# A helical minibinder for dTDP-4-dehydrorhamnose 3,5-epimerase

We start with a 63-residue helical binder resting against the strands and loops of a bacterial enzyme, dTDP-4-dehydrorhamnose 3,5-epimerase.

Target: MSTPRIDGIKGNWIEGVTVTPMRRICDERGKIMHLMKKTDPQFTEFGEVYISSGYPGIVKAWHIHKEMTLNNTCIVGMMKLVLFDGRDGSPTKGNLMECFMGEDNYIQVKIPPGISNGYKAYGDKLAMLVNCASMPHDPNELIYIDPFNNDIPYNWDVKHG

Starting design: MSEEEKEGFKEFVRALIRAAESLTKEELGALRKFVKYVMEYADEYVRSVLQALYDFLEEKLAQ

Modelled complex:
């Protein structure tokens, strides 16, 4: 038995990013319903839901949405969600956040447009990310950057001890 | 739950079903396990709405 860490955020905060602790997912009905409530401050009306999966050892990065606001929650397994602020003119340009999230640290992470983001499953099991997006998927507003060849100061292959 | 909360929850579950249409069998199985776990703790109304998602996952996994 172990009590998971409640705060799993490392690095330097990025302007516009909001992290909302959503209590443990196993609490009666409230966790899932809380994520969907229209009156919840992080809820974006008329959004679309996307599901993305991370298998152990697989990196899914870097994505930049020019227009979409993301509300990411890990509902299955655990993951490391990483955010980098490369926005021109941002007071937090250059900042990087690591968000350890999932069943053992249930949080919702709101990511504004322009932030480079990616994730990797944490541990030896599948992780599933639910994104309550502010708009439908539009490939014309999405930018991909190779996670292993880029100018983002983050190395997905090395675990910091 | 308020009527507004019920409406939002139904919208979310419908959106989740749509998102699940493209999942692999492994992903569907993981999601089904999660949904079943939540249903064990849910009240009668929440469970009834989640039943649609659970049935969808069962059908997809049987294909």

The binder's first helix lays Phe9, Phe12, Ala15, Leu16 and Ala19 along a hydrophobic stretch that includes the target's Met33, Met36, Val49 and Ile51. Its second helix sets Phe34 against the target's Ile32 and Ile75, while Glu27 hydrogen-bonds to the target's Ser53.

All structures and outcomes here are computed predictions about the interface, not measurements. Each variant edits the binder and is compared with the baseline, the best design so far.

1. Met1His with Phe34Trp gives a predicted gain and becomes the baseline. His1, at the previously unengaged terminus, only brushes the target's Arg29. In the second helix, Trp34 keeps the target's Ile75 but gives up Ile32. Elsewhere, Glu11 reaches the target's Phe46 and Ala19 leaves Val49. These exchanges offer no clear explanation.

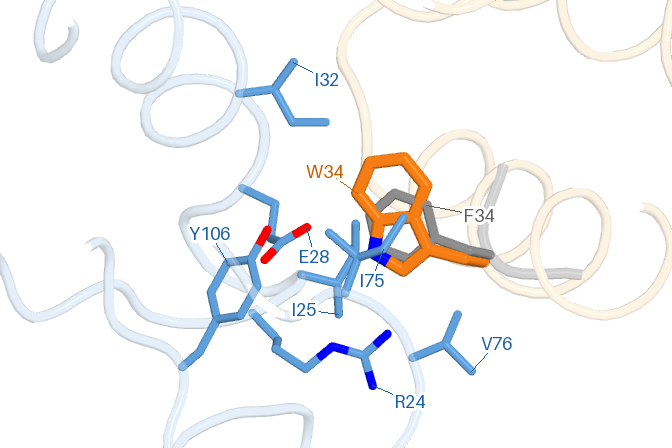
Phe34Trp near the target's Ile32 and Ile75, with the old side chain gray, the new one orange and target residues blue. Dashes in these pictures mark polar contacts in a single prediction; a bond that most other predictions lack is treated as absent in the text.

2. Ala19Val, Trp34Met and Val38Trp score far below the baseline. Val19 retains the target's Ile51. Met34 shifts from the target's Ile75 to Val76 and Glu103, while Trp38 trades Ile25 for Ile32 and Ile75. Moving the large ring one turn along the helix may fit this hydrophobic patch poorly.

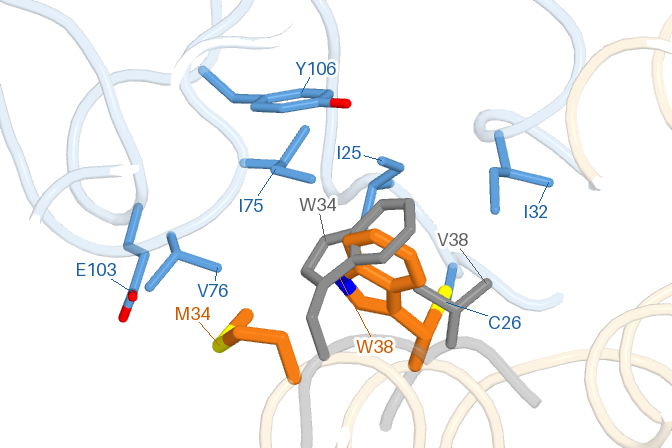
Trp34Met and Val38Trp with the target's Ile25, Ile32, Ile75, Val76 and Glu103.

3. Gly8Pro and Leu16Ala bring a large predicted loss, and the binder cannot be placed reliably. Gly8 only grazed the target's Met36, but proline may disrupt the first helix. Alanine also removes most of the side chain that leaned on the target's Ile51.

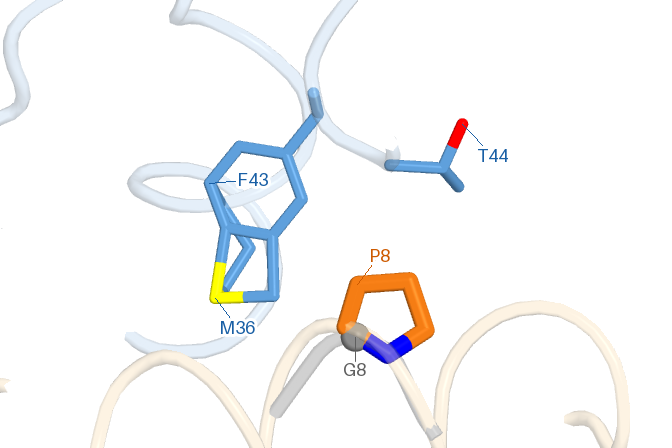
Gly8Pro, laid onto the baseline's pose, near the target's Met36 and Phe43.

4. Gly8Phe with Val46Gln scores above the baseline and replaces it. Where glycine offered no side chain, Phe8 lies against the target's Met36, Lys37, Lys38, Phe43 and Phe46. Aromatic neighbors and the hydrocarbon stems of lysines make good company for a ring. In the third helix, Gln46 swaps a faint touch on the target's Arg29 for a hydrogen bond to His34, so either edit may contribute. The binder's Phe12 and Trp34 also pick up the target's Leu35, while Leu16 moves from Ile51 to Val49.

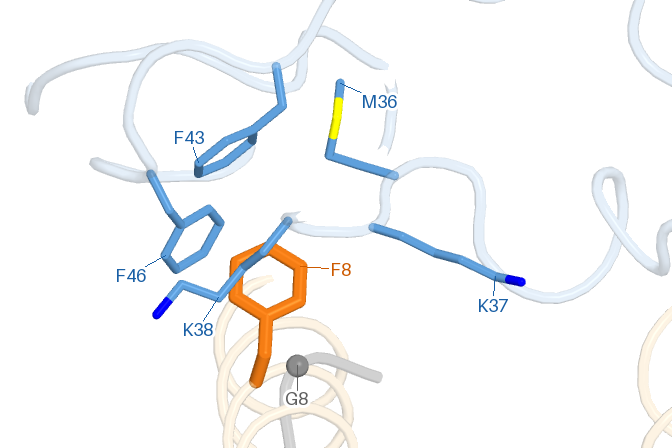
Gly8Phe among the target's Met36, Lys37, Lys38, Phe43 and Phe46.

5. With Ala15Asn and Ala20Trp, the predicted loss is large and no dependable pose emerges. These first-helix alanines sat against the target's Val49 and just within reach of Ile51, respectively. A polar amide may suit that greasy surface badly, or tryptophan may lack room.

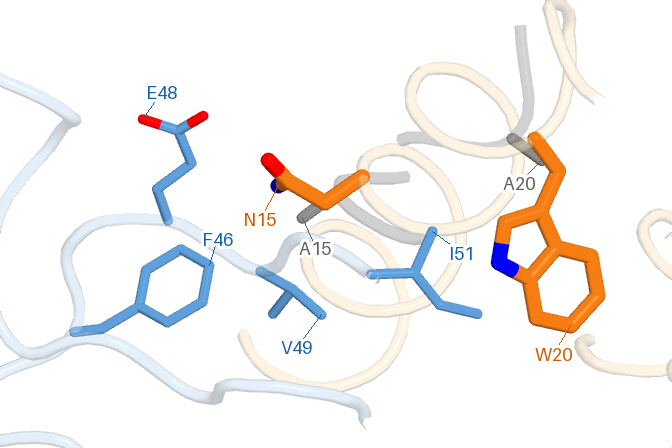
Ala15Asn and Ala20Trp near the target's Val49 and Ile51.

6. Glu26Arg and Leu31Ile also score far below the baseline, leaving the pose uncertain. Glu26 rested on the target's Leu126, and Leu31 skimmed Ile51, Ile75 and Met128. A charge reversal or a side chain branched near the backbone could unsettle the second helix, but we cannot tell which matters.

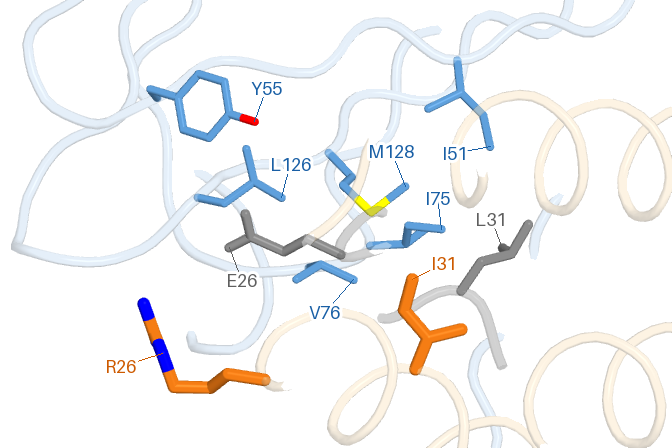
Leu31Ile and Glu26Arg with the target's Ile51, Ile75, Leu126 and Met128.

7. Glu11Met, Tyr37Ala and Ala42Ser yield a predicted gain, and all are carried forward. Glu11 hardly reached the target's Phe46, whereas Met11 settles against it, a natural pairing of a flexible nonpolar chain with a ring. Ala37 sheds tyrosine's light contact with the target's Arg24 and Ile25, and loop position 42 remains unengaged. Glu27 adds a hydrogen bond to the target's Tyr55. The new packing and bond plausibly help, though no edit is tested alone.

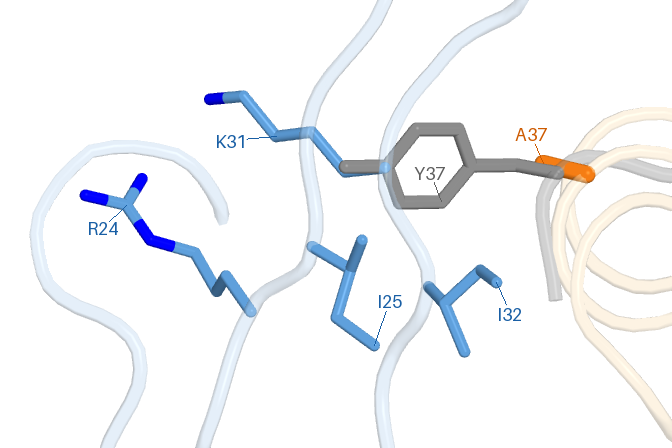
Tyr37Ala near the target's Arg24 and Ile25.

8. Ala20Val with Trp34Tyr produces a large predicted loss. Val20, like alanine, only grazes the target's Ile51. Tyr34 keeps tryptophan's partners, the target's Met33, Leu35 and Ile75, and even hydrogen-bonds to Tyr106. However, the binder's Arg18 loses its salt bridge to the target's Glu48, and Glu27 loses its bond to Tyr55. Those distant losses may outweigh the local addition.

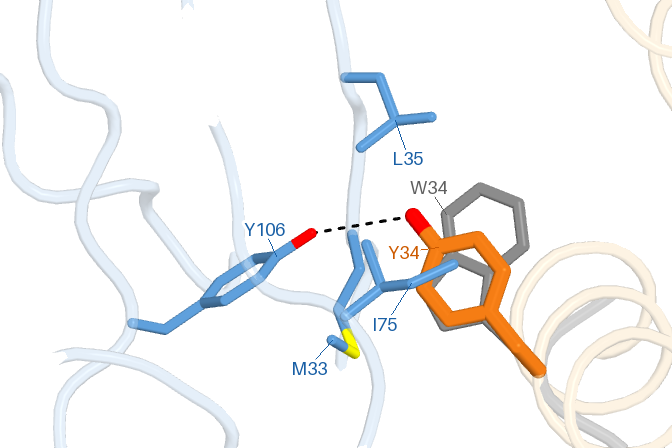
Trp34Tyr with the target's Met33, Leu35, Ile75 and Tyr106.

9. Ala19Leu and Glu27Gln fall far below the baseline, with no trustworthy placement. Ala19 nestled against the target's Val49 and Ile51, where leucine may be too big. Glu27 hydrogen-bonded to the target's Ser53 and Tyr55, whose hydroxyls may prefer a charged carboxylate to an amide.

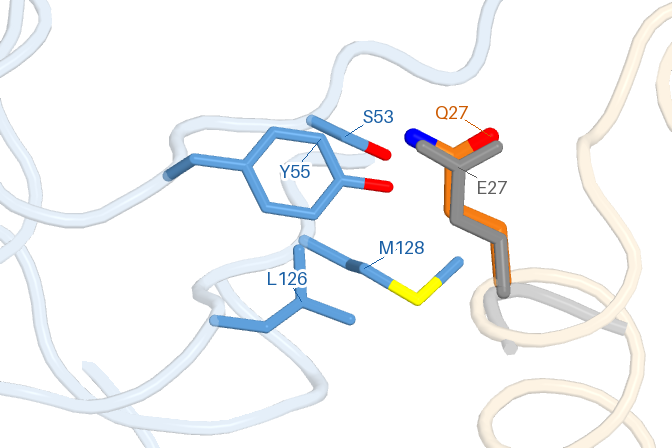
Glu27Gln, laid onto the baseline's pose, near the target's Ser53 and Tyr55.

10. For Phe8Tyr with Ala15Gln, we see a predicted loss. Of phenylalanine's broad set of partners, Tyr8 keeps only the target's Phe46, perhaps because its hydroxyl is hard to accommodate. Gln15 adds packing on the target's Glu48, and both it and Arg18 hydrogen-bond to the backbone of the target's Val49, apparently without making up the difference.

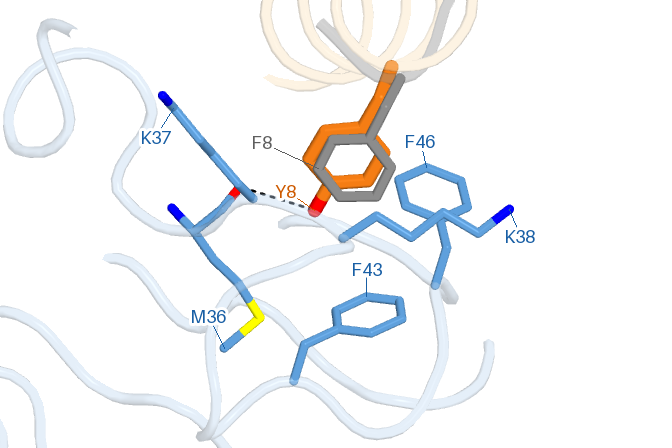
Phe8Tyr with the target's Met36, Lys37, Lys38, Phe43 and Phe46.

11. Leu31Phe and Trp34Phe score about level with the baseline, which stays. Phe31 turns leucine's glancing touches into firmer packing on the target's Ile51 and Ile75. Phe34 holds the target's Leu35 and Ile75 and exchanges Met33 for Tyr106. The patch seems to accept another arrangement of nonpolar rings, though the edits might offset each other.

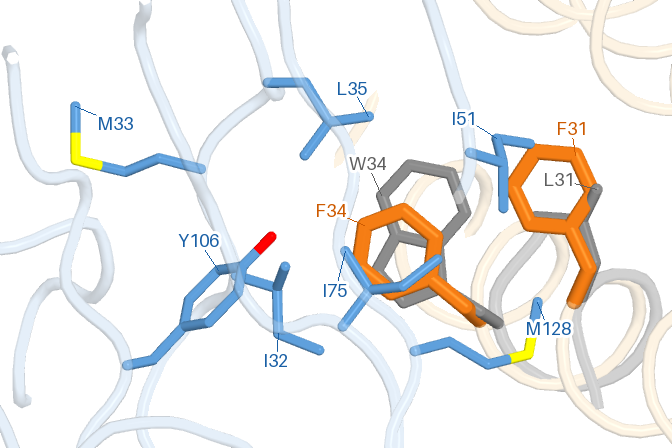
Trp34Phe and Leu31Phe near the target's Leu35, Ile51, Ile75 and Tyr106.

12. Glu4Val, Leu31Met and Tyr41Arg give a large predicted loss. Met31 rests on the target's Ile51, and Arg41 replaces tyrosine's faint contacts with packing on Ile25 and Met33 and a salt bridge to Asp27. But Val4 cannot keep glutamate's bridge to the target's Lys38, and Arg18 loses Glu48. The established charge pairs may be worth more than the new one.

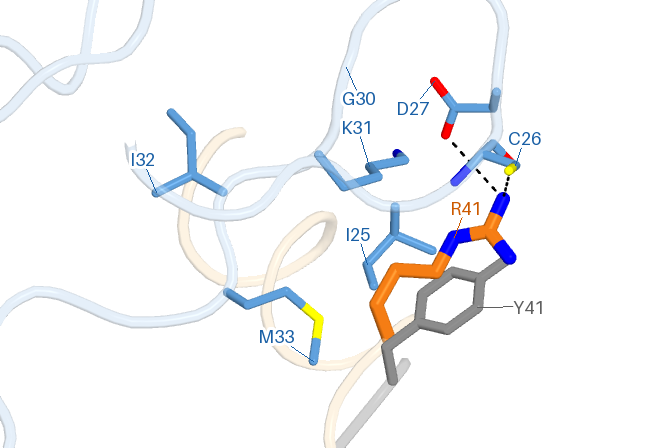
Tyr41Arg with the target's Ile25, Asp27 and Met33.

13. Met11Phe, Val38His and Glu40Leu land far below the baseline. Phe11 scarcely reaches the target's Phe46, suggesting that a rigid ring adapts less well than methionine. His38 sits more firmly on the target's Met33 than valine did, while Leu40 drops glutamate's slight contact with Arg29. The Arg18 bridge disappears again.

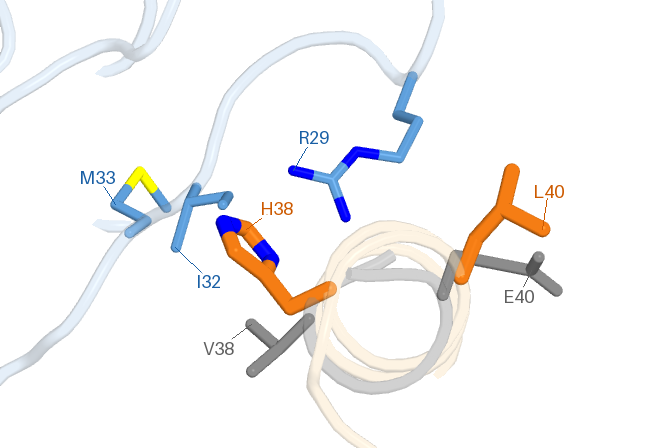
Val38His and Glu40Leu near the target's Arg29 and Met33.

14. Phe8Gly, Leu23Met and Glu27Val cause a large predicted loss, and the pose becomes unreliable. Glycine removes the ring beside the target's Phe43 and Phe46, valine's side chain cannot hydrogen-bond to Ser53 or Tyr55, and methionine replaces the loop leucine that covered Ile51. Weakening both helices' footholds at once is a likely cause.

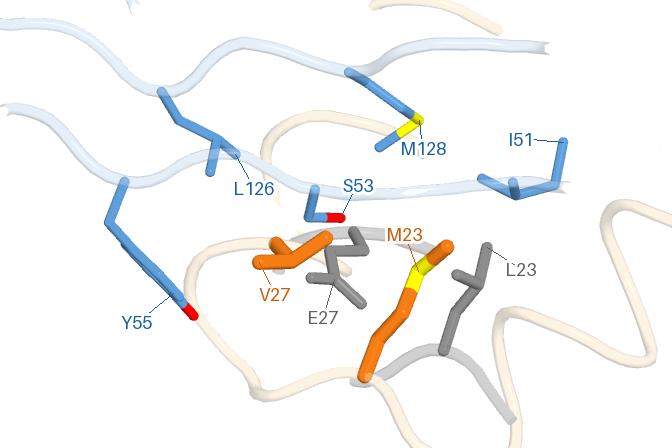
Glu27Val and Leu23Met with the target's Ile51, Ser53 and Tyr55.

15. Ala19Pro with Ser42Thr scores below the baseline. Pro19 keeps the target's Ile51 but trades Val49 for Tyr50, and position 42 still makes no steady contact. Proline lacks the backbone NH that a helix uses for hydrogen bonding, making it the likelier cause.

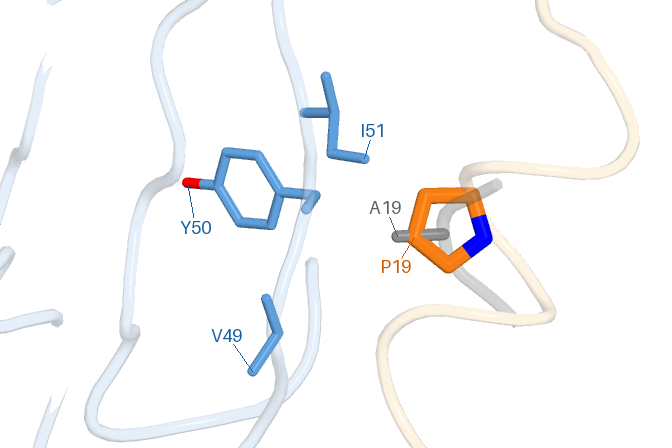
Ala19Pro beside the target's Val49, Tyr50 and Ile51.

16. Glu5Thr, Ala30Lys and Tyr41Met come out as a predicted loss. Position 5 stays unengaged, Lys30 adds the target's Met128 to alanine's contact with Val76, and Met41 moves from the fringe of Ile25, Cys26 and Asp27 onto Met33. Placing a charge against nonpolar residues may be costly, and Arg18 once more loses the target's Glu48.

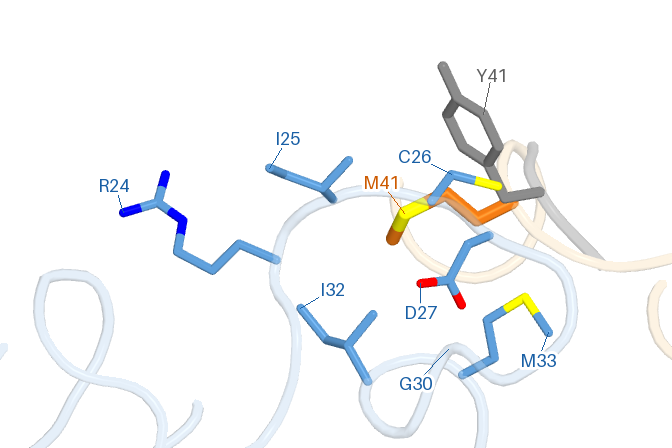
Tyr41Met with the target's Ile25, Cys26, Asp27 and Met33.

17. Ala15Asn with Leu16Thr scores far below the baseline. Asn15 keeps the target's Val49 and adds Phe46, but the shorter Thr16 only skims Val49, where leucine packed well. Phe8 also loses the target's Lys38, and Phe12 loses Met36. Polar side chains here seem to loosen the first helix's seating.

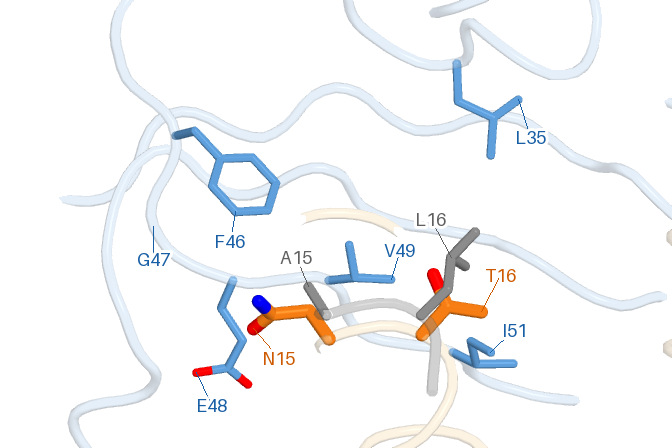
Ala15Asn and Leu16Thr near the target's Phe46, Val49 and Ile51.

The best design overall is variant 7, carrying Met1His, Gly8Phe, Glu11Met, Phe34Trp, Tyr37Ala, Ala42Ser and Val46Gln. It scores far above the start, with a confidently predicted interface.

Final design: HSEEEKEFFKMFVRALIRAAESLTKEELGALRKWVKAVMEYSDEYQRSVLQALYDFLEEKLAQ

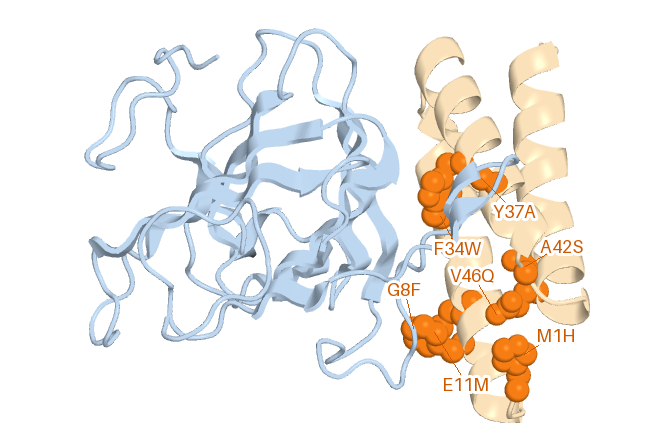
The final complex, with the target pale blue, the binder pale orange and side chains that differ from the start as orange spheres.

So what does this target want? Edits always came in groups, so individual preferences are inferences. On the binder's first helix, the predictions favor a nonpolar face: phenylalanines at 8 and 12 around the target's Met36, flexible Met11 on Phe46, and Leu16 between small alanines at 15 and 19 over Val49 and Ile51. Leu23 continues that cover from the loop.

On the second helix, they favor a small residue at 30 against the target's Val76 and an aromatic at 34 against Leu35 and Ile75, either tryptophan or phenylalanine paired with Phe31. They also favor keeping the polar links from the binder's Glu27 to the target's Ser53 and Tyr55, from Glu4 to Lys38, and from Arg18 to Glu48.

They disfavor proline in the first helix, polar residues at 15 and 16, extra bulk at 19 and 20, and new contacts that come at the expense of those established links.